User: The target is quinol monooxygenase from Enterobacteriaceae, with this sequence: MAHPLQVIAHYYVRDGKADQVASALQALAEATRTEPGNRSYAFFQSCENPLHFVILERYSTERGLEEHRATGHFQTIATDIIAPLLQRKEVETFIVSDDGG

The starting design is a 94-residue minibinder: EPYVYRGPFDERYPGLEIEIIVTRERDFVHFLVHVAPEGELDEAGPGGLLFEVDYPDAPDDPRTLEELAERYLEEIRRNARERNPAKLAALAAR

Co-folded model of the target and the binder:
Amino acid sequence: MAHPLQVIAHYYVRDGKADQVASALQALAEATRTEPGNRSYAFFQSCENPLHFVILERYSTERGLEEHRATGHFQTIATDIIAPLLQRKEVETFIVSDDGG
Amino acid sequence: EPYVYRGPFDERYPGLEIEIIVTRERDFVHFLVHVAPEGELDEAGPGGLLFEVDYPDAPDDPRTLEELAERYLEEIRRNARERNPAKLAALAAR
Repeated sequence: MAHPLQVIAHYYVRDGKADQVASALQALAEATRTEPGNRSYAFFQSCENPLHFVILERYSTERGLEEHRATGHFQTIATDIIAPLLQRKEVETFIVSDDGG
Repeated sequence: EPYVYRGPFDERYPGLEIEIIVTRERDFVHFLVHVAPEGELDEAGPGGLLFEVDYPDAPDDPRTLEELAERYLEEIRRNARERNPAKLAALAAR
């Protein structure tokens, strides 16, 4: 049975790279929102640690998340541009109820 | 080919196990992390605490996947404890 997913991603950015990551995340968010399986995509920079970003993502199903990670914009923006600018990336995925959320 | 480590998660949670599956990508090492009660790591579906961690990896880094697992395992344990105390307590109580 396919279930809606909530994804919470944490980017810990290298010193001096926060502006580059923020700009790339704007492009990635815009592209991700065009995906049929994406329900929402928003990113936030921590006030307490400006090198820490949180990304909140919702997908209709596990397949929607798999398709997101296979897109050209994920490969070029998230993998080729953003990942080298990070100290680390952590991703948590939760099954959520389909309550409009 | 991936490297798989399984073992106790943490002394504070003696009934929990951790599994990490380590792969090397072009620009990063990827950890798929699963923390669950003993005997439940092989359950179908997402039981327990499941998350992914990527660390930068140089193309010419000589370390093996096992050496990378040894390098990052304690940090992964610590970050899981710090972010997820209620979830870990609930899993341990089962």

Model: All structures and effects on binding here are a prediction model's presumably reasonable guesses, not measurements.

User: Is the predicted effect of R83Y, in the binder's first helix, on affinity positive, negative, or null?

Model: Strongly negative. Binder Arg83 rests against the target's His10, hydrogen-bonds to its Tyr12 and forms a salt bridge with its Glu90. With tyrosine there, the binder cannot be placed reliably. A bulky, uncharged ring probably suits this polar patch poorly.

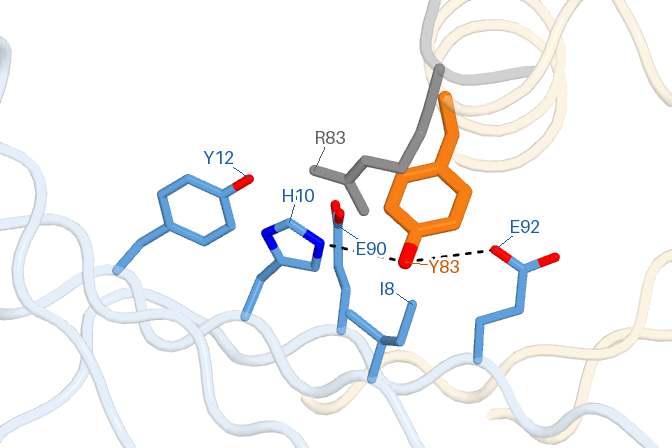
R83Y, with the old side chain in gray, the new one in orange and target residues, including His10, Tyr12 and Glu90, in blue. In every panel, a dashed line is a polar contact in that particular model; only those that persist from model to model count as bonds in the text.

User: Is E75Q, in the same helix, expected to be harmful or helpful to the complex?

Model: Harmful. Binder Glu75 forms a salt bridge with target Arg88, which the neutral glutamine only grazes. Binder Arg83 gains contacts, including a salt bridge to target Glu92, but these apparently do not make up for the lost charge pair.

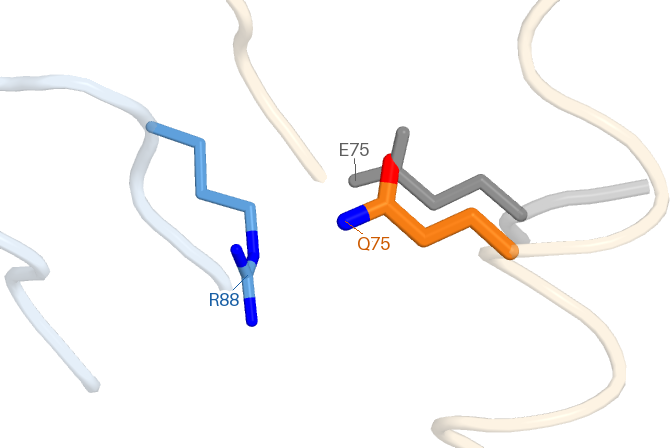
E75Q beside target Arg88.

User: Does N79M, also in that helix, strengthen predicted binding?

Model: No, it gets weaker. Binder Asn79 hydrogen-bonds to target Glu90, whereas methionine lies against target Arg88 and Glu90 without that bond. Packing by a long, flexible side chain seems a poor exchange here.

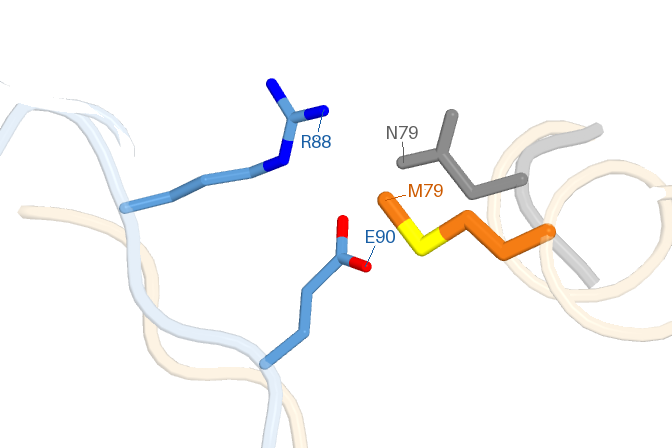
N79M with target Arg88 and Glu90.

User: Is the modelled effect of R83L positive, negative, or null?

Model: Negative, by a wide margin. Leucine cannot reproduce the arginine's polar bonds to target Tyr12 and Glu90, and no dependable arrangement of the complex emerges. As with tyrosine, a largely hydrophobic side chain appears ill suited to this site. The starting sequence remains the best design so far.

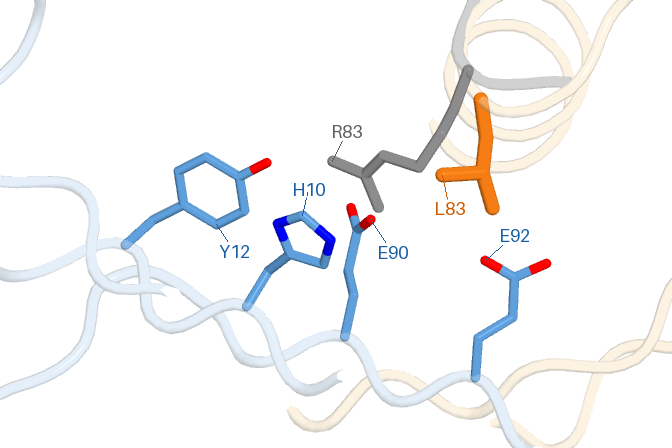
R83L laid onto the earlier design's pose, with target His10, Tyr12, Glu90 and Glu92.

User: Is D27N, in a binder loop, predicted to harm or help the complex?

Model: It helps greatly, and this becomes the best design so far. Binder Asp27 holds a negative charge close to target Asp80. Asparagine is about the same size but neutral, which likely relieves the repulsion, and it hydrogen-bonds to the backbone of target Thr79 and sits against target Pro84. Next door, binder Arg26 gains a hydrogen bond to target Gln75, and both it and binder Phe28 settle against target Thr79. Binder Phe51 loses its contact with target Glu92.

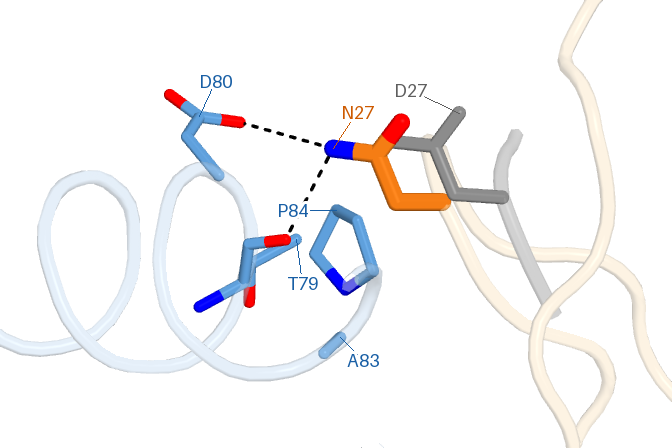
D27N with target Thr79, Asp80, Ala83 and Pro84.

User: With D27N carried forward, does R83N strengthen binding in the model?

Model: No, it stays about the same. Binder Arg83 here has a hydrogen bond to target His10 and a salt bridge with target Glu90, while asparagine hardly reaches Glu90. Those bonds therefore look dispensable in this design. A small polar residue may be easier to accommodate than tyrosine or leucine, or the improved loop may cushion the loss; these designs cannot separate the two explanations. Arg83 stays.

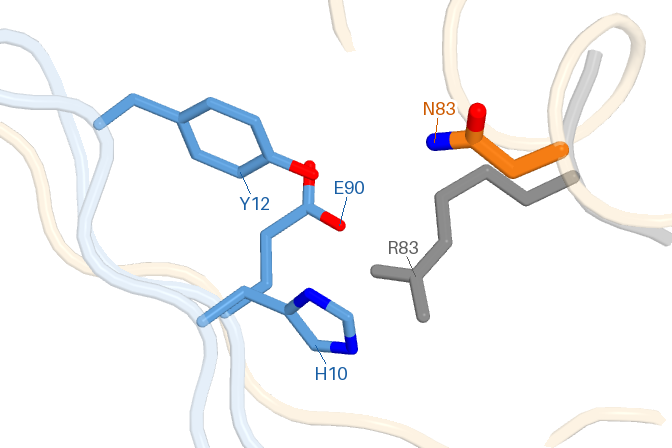
R83N with target His10, Tyr12 and Glu90.

User: Is the computed effect of D54E, in the binder's fourth strand, positive, negative, or null?

Model: Essentially null, so Asp54 stays. Both residues lie against target Lys89 and hydrogen-bond to it backbone to backbone, as paired strands do. The longer glutamate adds a salt bridge to that lysine, which may be worth little when two flexible side chains must be held still to form it.

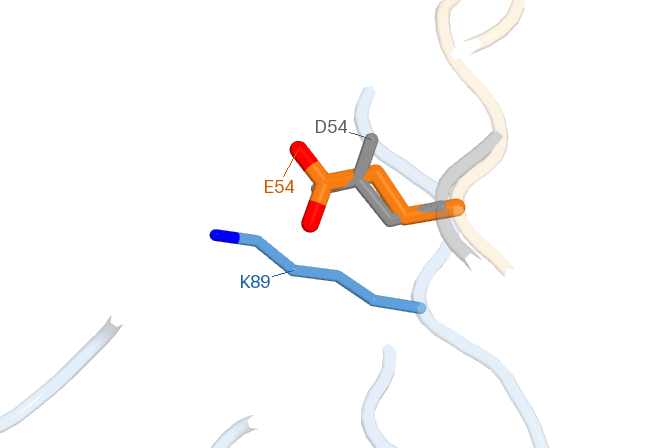
D54E beside target Lys89.

User: Is the loop swap R26G harmful or helpful to the predicted complex?

Model: Very harmful. Binder Arg26 hydrogen-bonds to the side chain and backbone of target Gln75, leans on target Thr79 and forms a salt bridge with target Asp80. Glycine keeps no lasting contact, and binder Asn27 and Phe28 lose their packing against target Pro84 and Thr79, respectively. New contacts elsewhere do not compensate, suggesting that the arginine anchors this loop.

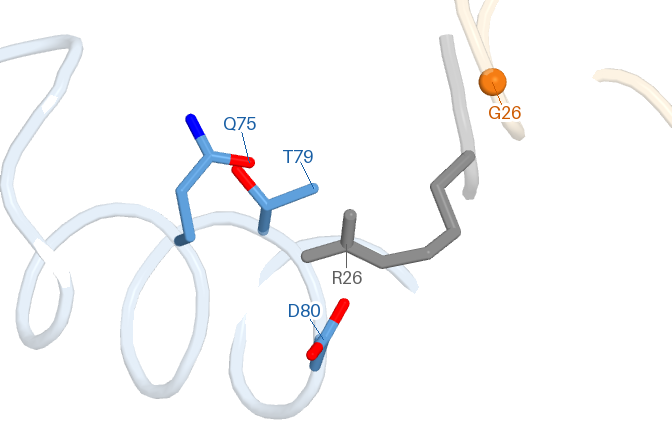
R26G with target Gln75, Thr79 and Asp80.

User: Is D54R expected to strengthen binding?

Model: No, predicted binding gets much weaker. Binder Asp54 pairs with target Lys89, but with arginine the binder has no trustworthy placement. Since aspartate and glutamate both fit, the likely cause is a positive charge beside the lysine, upsetting the strand pairing.

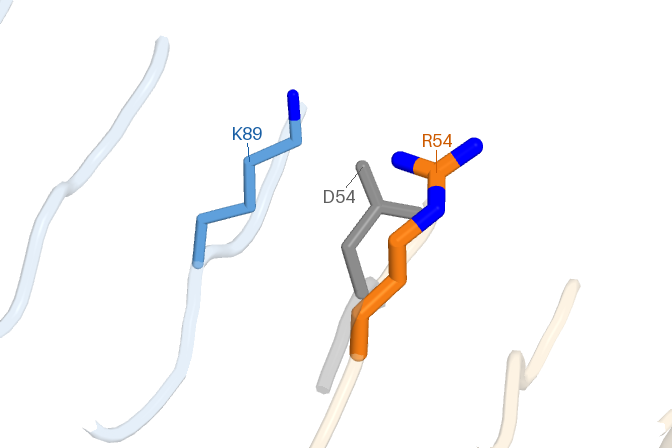
D54R beside target Lys89.

User: Is the effect of N79I on predicted affinity positive, negative, or null?

Model: Positive, and it joins D27N in the best design so far. With D27N present, binder Asn79 only brushes target Arg88 and Glu90, so there is no hydrogen bond left to lose. Isoleucine packs against Glu90, although binder Arg78 now sits near the similarly charged target Arg88. Its compact, branched shape may fit better than methionine's, but methionine replaces an asparagine that still has its bond, so the comparison is imperfect.

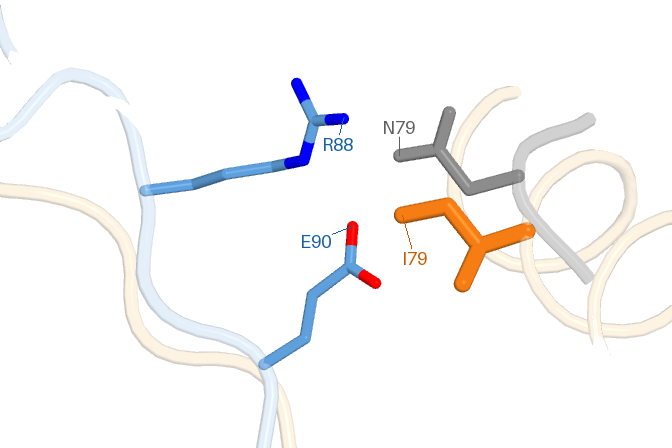
N79I with target Arg88 and Glu90.

User: Does the model find P56Y, in the fourth strand, harmful or helpful?

Model: Harmful. Binder Pro56 nestles against target Leu86 and Gln87. Tyrosine touches these as well as target Ala83 and Arg88, and its backbone hydrogen-bonds to target Arg14 and Gln87. However, binder Asn27 loses its hold on target Thr79 and Pro84, and binder Glu52 loses its salt bridge with target Arg69. The larger residue may shift the binder, gaining local contacts at the expense of more useful ones.

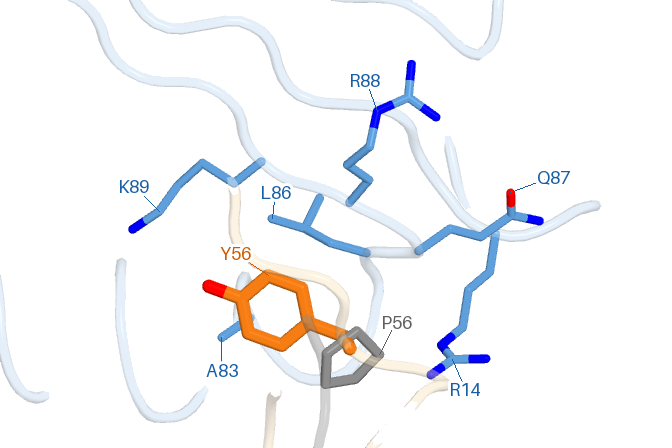
P56Y with target Arg14, Ala83, Leu86, Gln87 and Arg88.

User: Does Y72F, in the first helix, strengthen computed binding?

Model: No, it is about the same. Neither ring makes a persistent contact with the target, so removing the hydroxyl changes little at the interface. The swap is not kept.

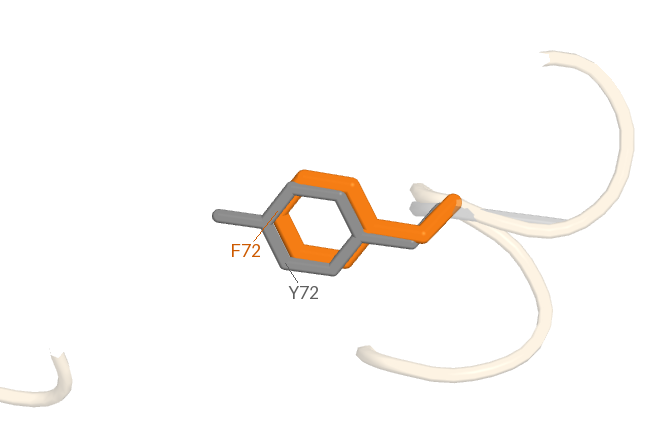
Y72F, with no target residue close enough to draw.

User: Is the predicted effect of L50F, in the fourth strand, positive, negative, or null?

Model: Null. Leucine and phenylalanine both just skim target Glu92, so the ring finds no extra packing. A hydrogen bond appears between binder Asn27 and target Asp80 without evident benefit, and the binder keeps Leu50.

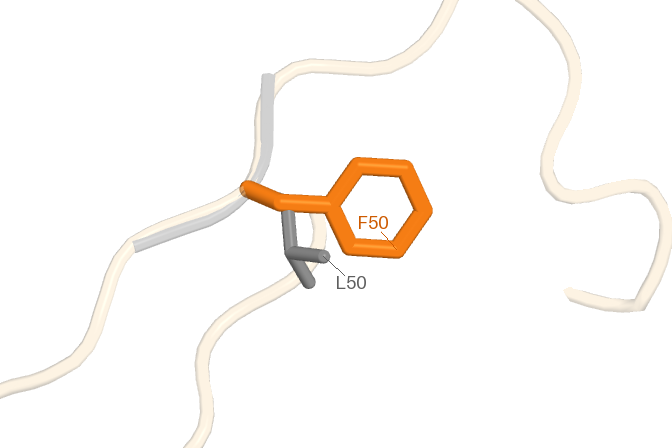
L50F, with no target residue near enough to show.

User: Is E19Q, in the second strand, expected to harm or help?

Model: Neither; it is roughly neutral and is not carried forward. Neither side chain engages the target steadily. Elsewhere, binder Asn27 gains a hydrogen bond to target Asp80, while binder Pro56 loses its packing against target Gln87.

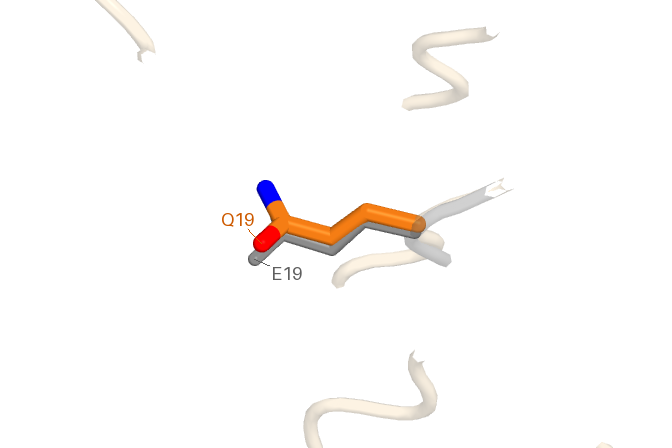
E19Q, with no target residue within drawing range.

User: Does N27Y strengthen the modelled binding?

Model: No, it gets weaker. Tyrosine spreads over target Thr79, Asp80, Ala83 and Pro84 but gives up the asparagine's hydrogen bond to the Thr79 backbone. Being uncharged is apparently only part of what this position needs, and a small side chain able to donate that bond seems to serve better.

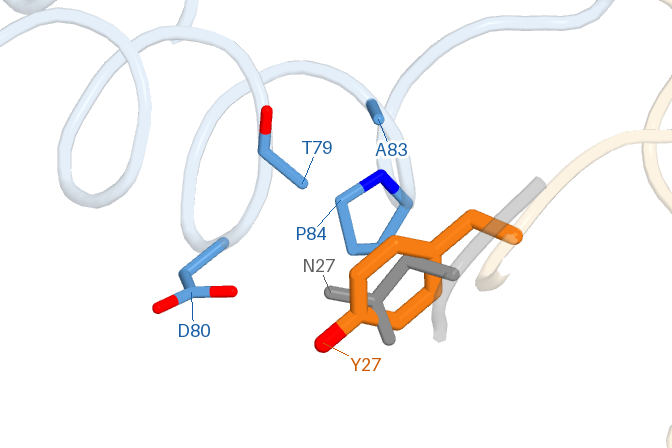
N27Y with target Thr79, Asp80, Ala83 and Pro84.

User: Is the effect of D57L, in the loop after the fourth strand, predicted to be positive, negative, or null?

Model: Positive, so the best design so far now carries it too. Neither aspartate nor leucine holds a steady contact with the target. Binder Asn27 gains a hydrogen bond to target Asp80, but that also happens with the neutral swaps L50F and E19Q, so the contacts do not explain the improvement.

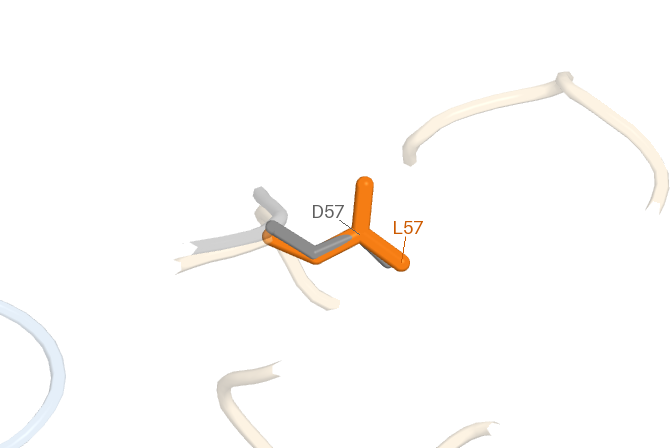
D57L, with no target residue close enough to appear.

User: Is I79W harmful or helpful to the computed complex?

Model: Harmful. Tryptophan keeps the isoleucine's packing against target Glu90 and adds a hydrogen bond to it, and binder Arg78 is no longer close to target Arg88. These changes look favorable and leave the result unexplained. Taken with methionine, it hints that long or bulky side chains fit poorly here.

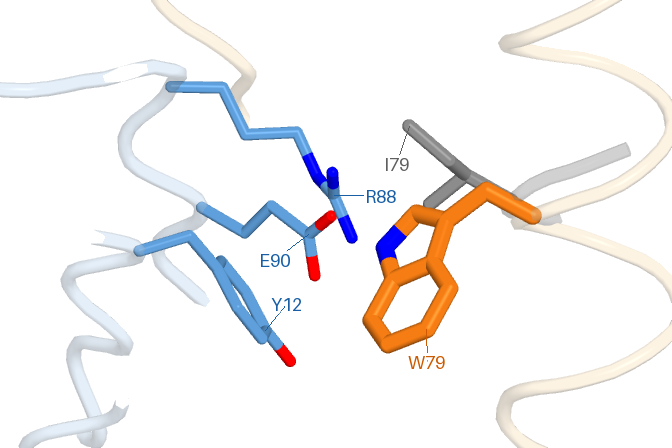
I79W with target Tyr12, Arg88 and Glu90.

User: Which design is best overall?

Model: The one combining D27N, N79I and D57L, which is predicted to bind far better than the start and has a confidently modelled interface: EPYVYRGPFDERYPGLEIEIIVTRERNFVHFLVHVAPEGELDEAGPGGLLFEVDYPLAPDDPRTLEELAERYLEEIRRIARERNPAKLAALAAR

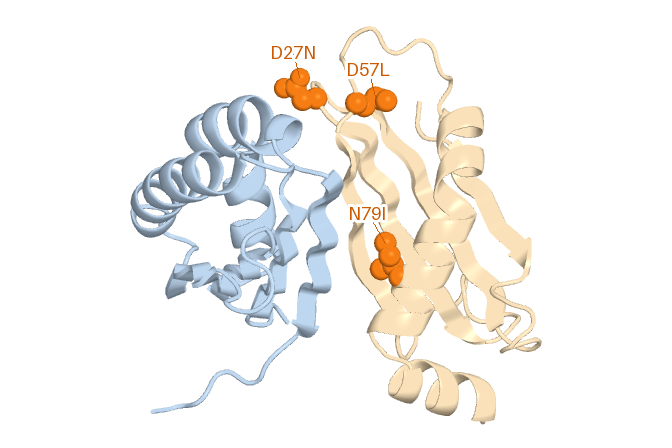
The whole final complex, with the target in pale blue, the binder in pale orange and the side chains changed by D27N, N79I and D57L as orange spheres.

User: What does this target want from a binder?

Model: The predictions favor a loop that complements the target's helical patch from Gln75 to Pro84. That means arginine at binder position 26 to pair with target Asp80, and a small, neutral hydrogen-bond donor such as asparagine at 27. Avoid glycine at 26, and a negative charge or large ring at 27.

They also favor strand pairing, with the backbones of binder Glu52 and Asp54 bonded to target Val91 and Lys89. Either acidic residue suits binder position 54, while arginine does not, and proline does better than tyrosine at 56. Leucine is preferred to aspartate at 57, for reasons that remain unclear.

Along the binder's helix, the predictions favor glutamate at 75 opposite target Arg88, and compact isoleucine at 79 against target Glu90, rather than methionine or tryptophan. Binder position 83 is best kept polar: arginine pairs with target Glu90 and Glu92, and asparagine is tolerated alongside D27N, whereas tyrosine and leucine sharply weaken predicted binding in the starting design.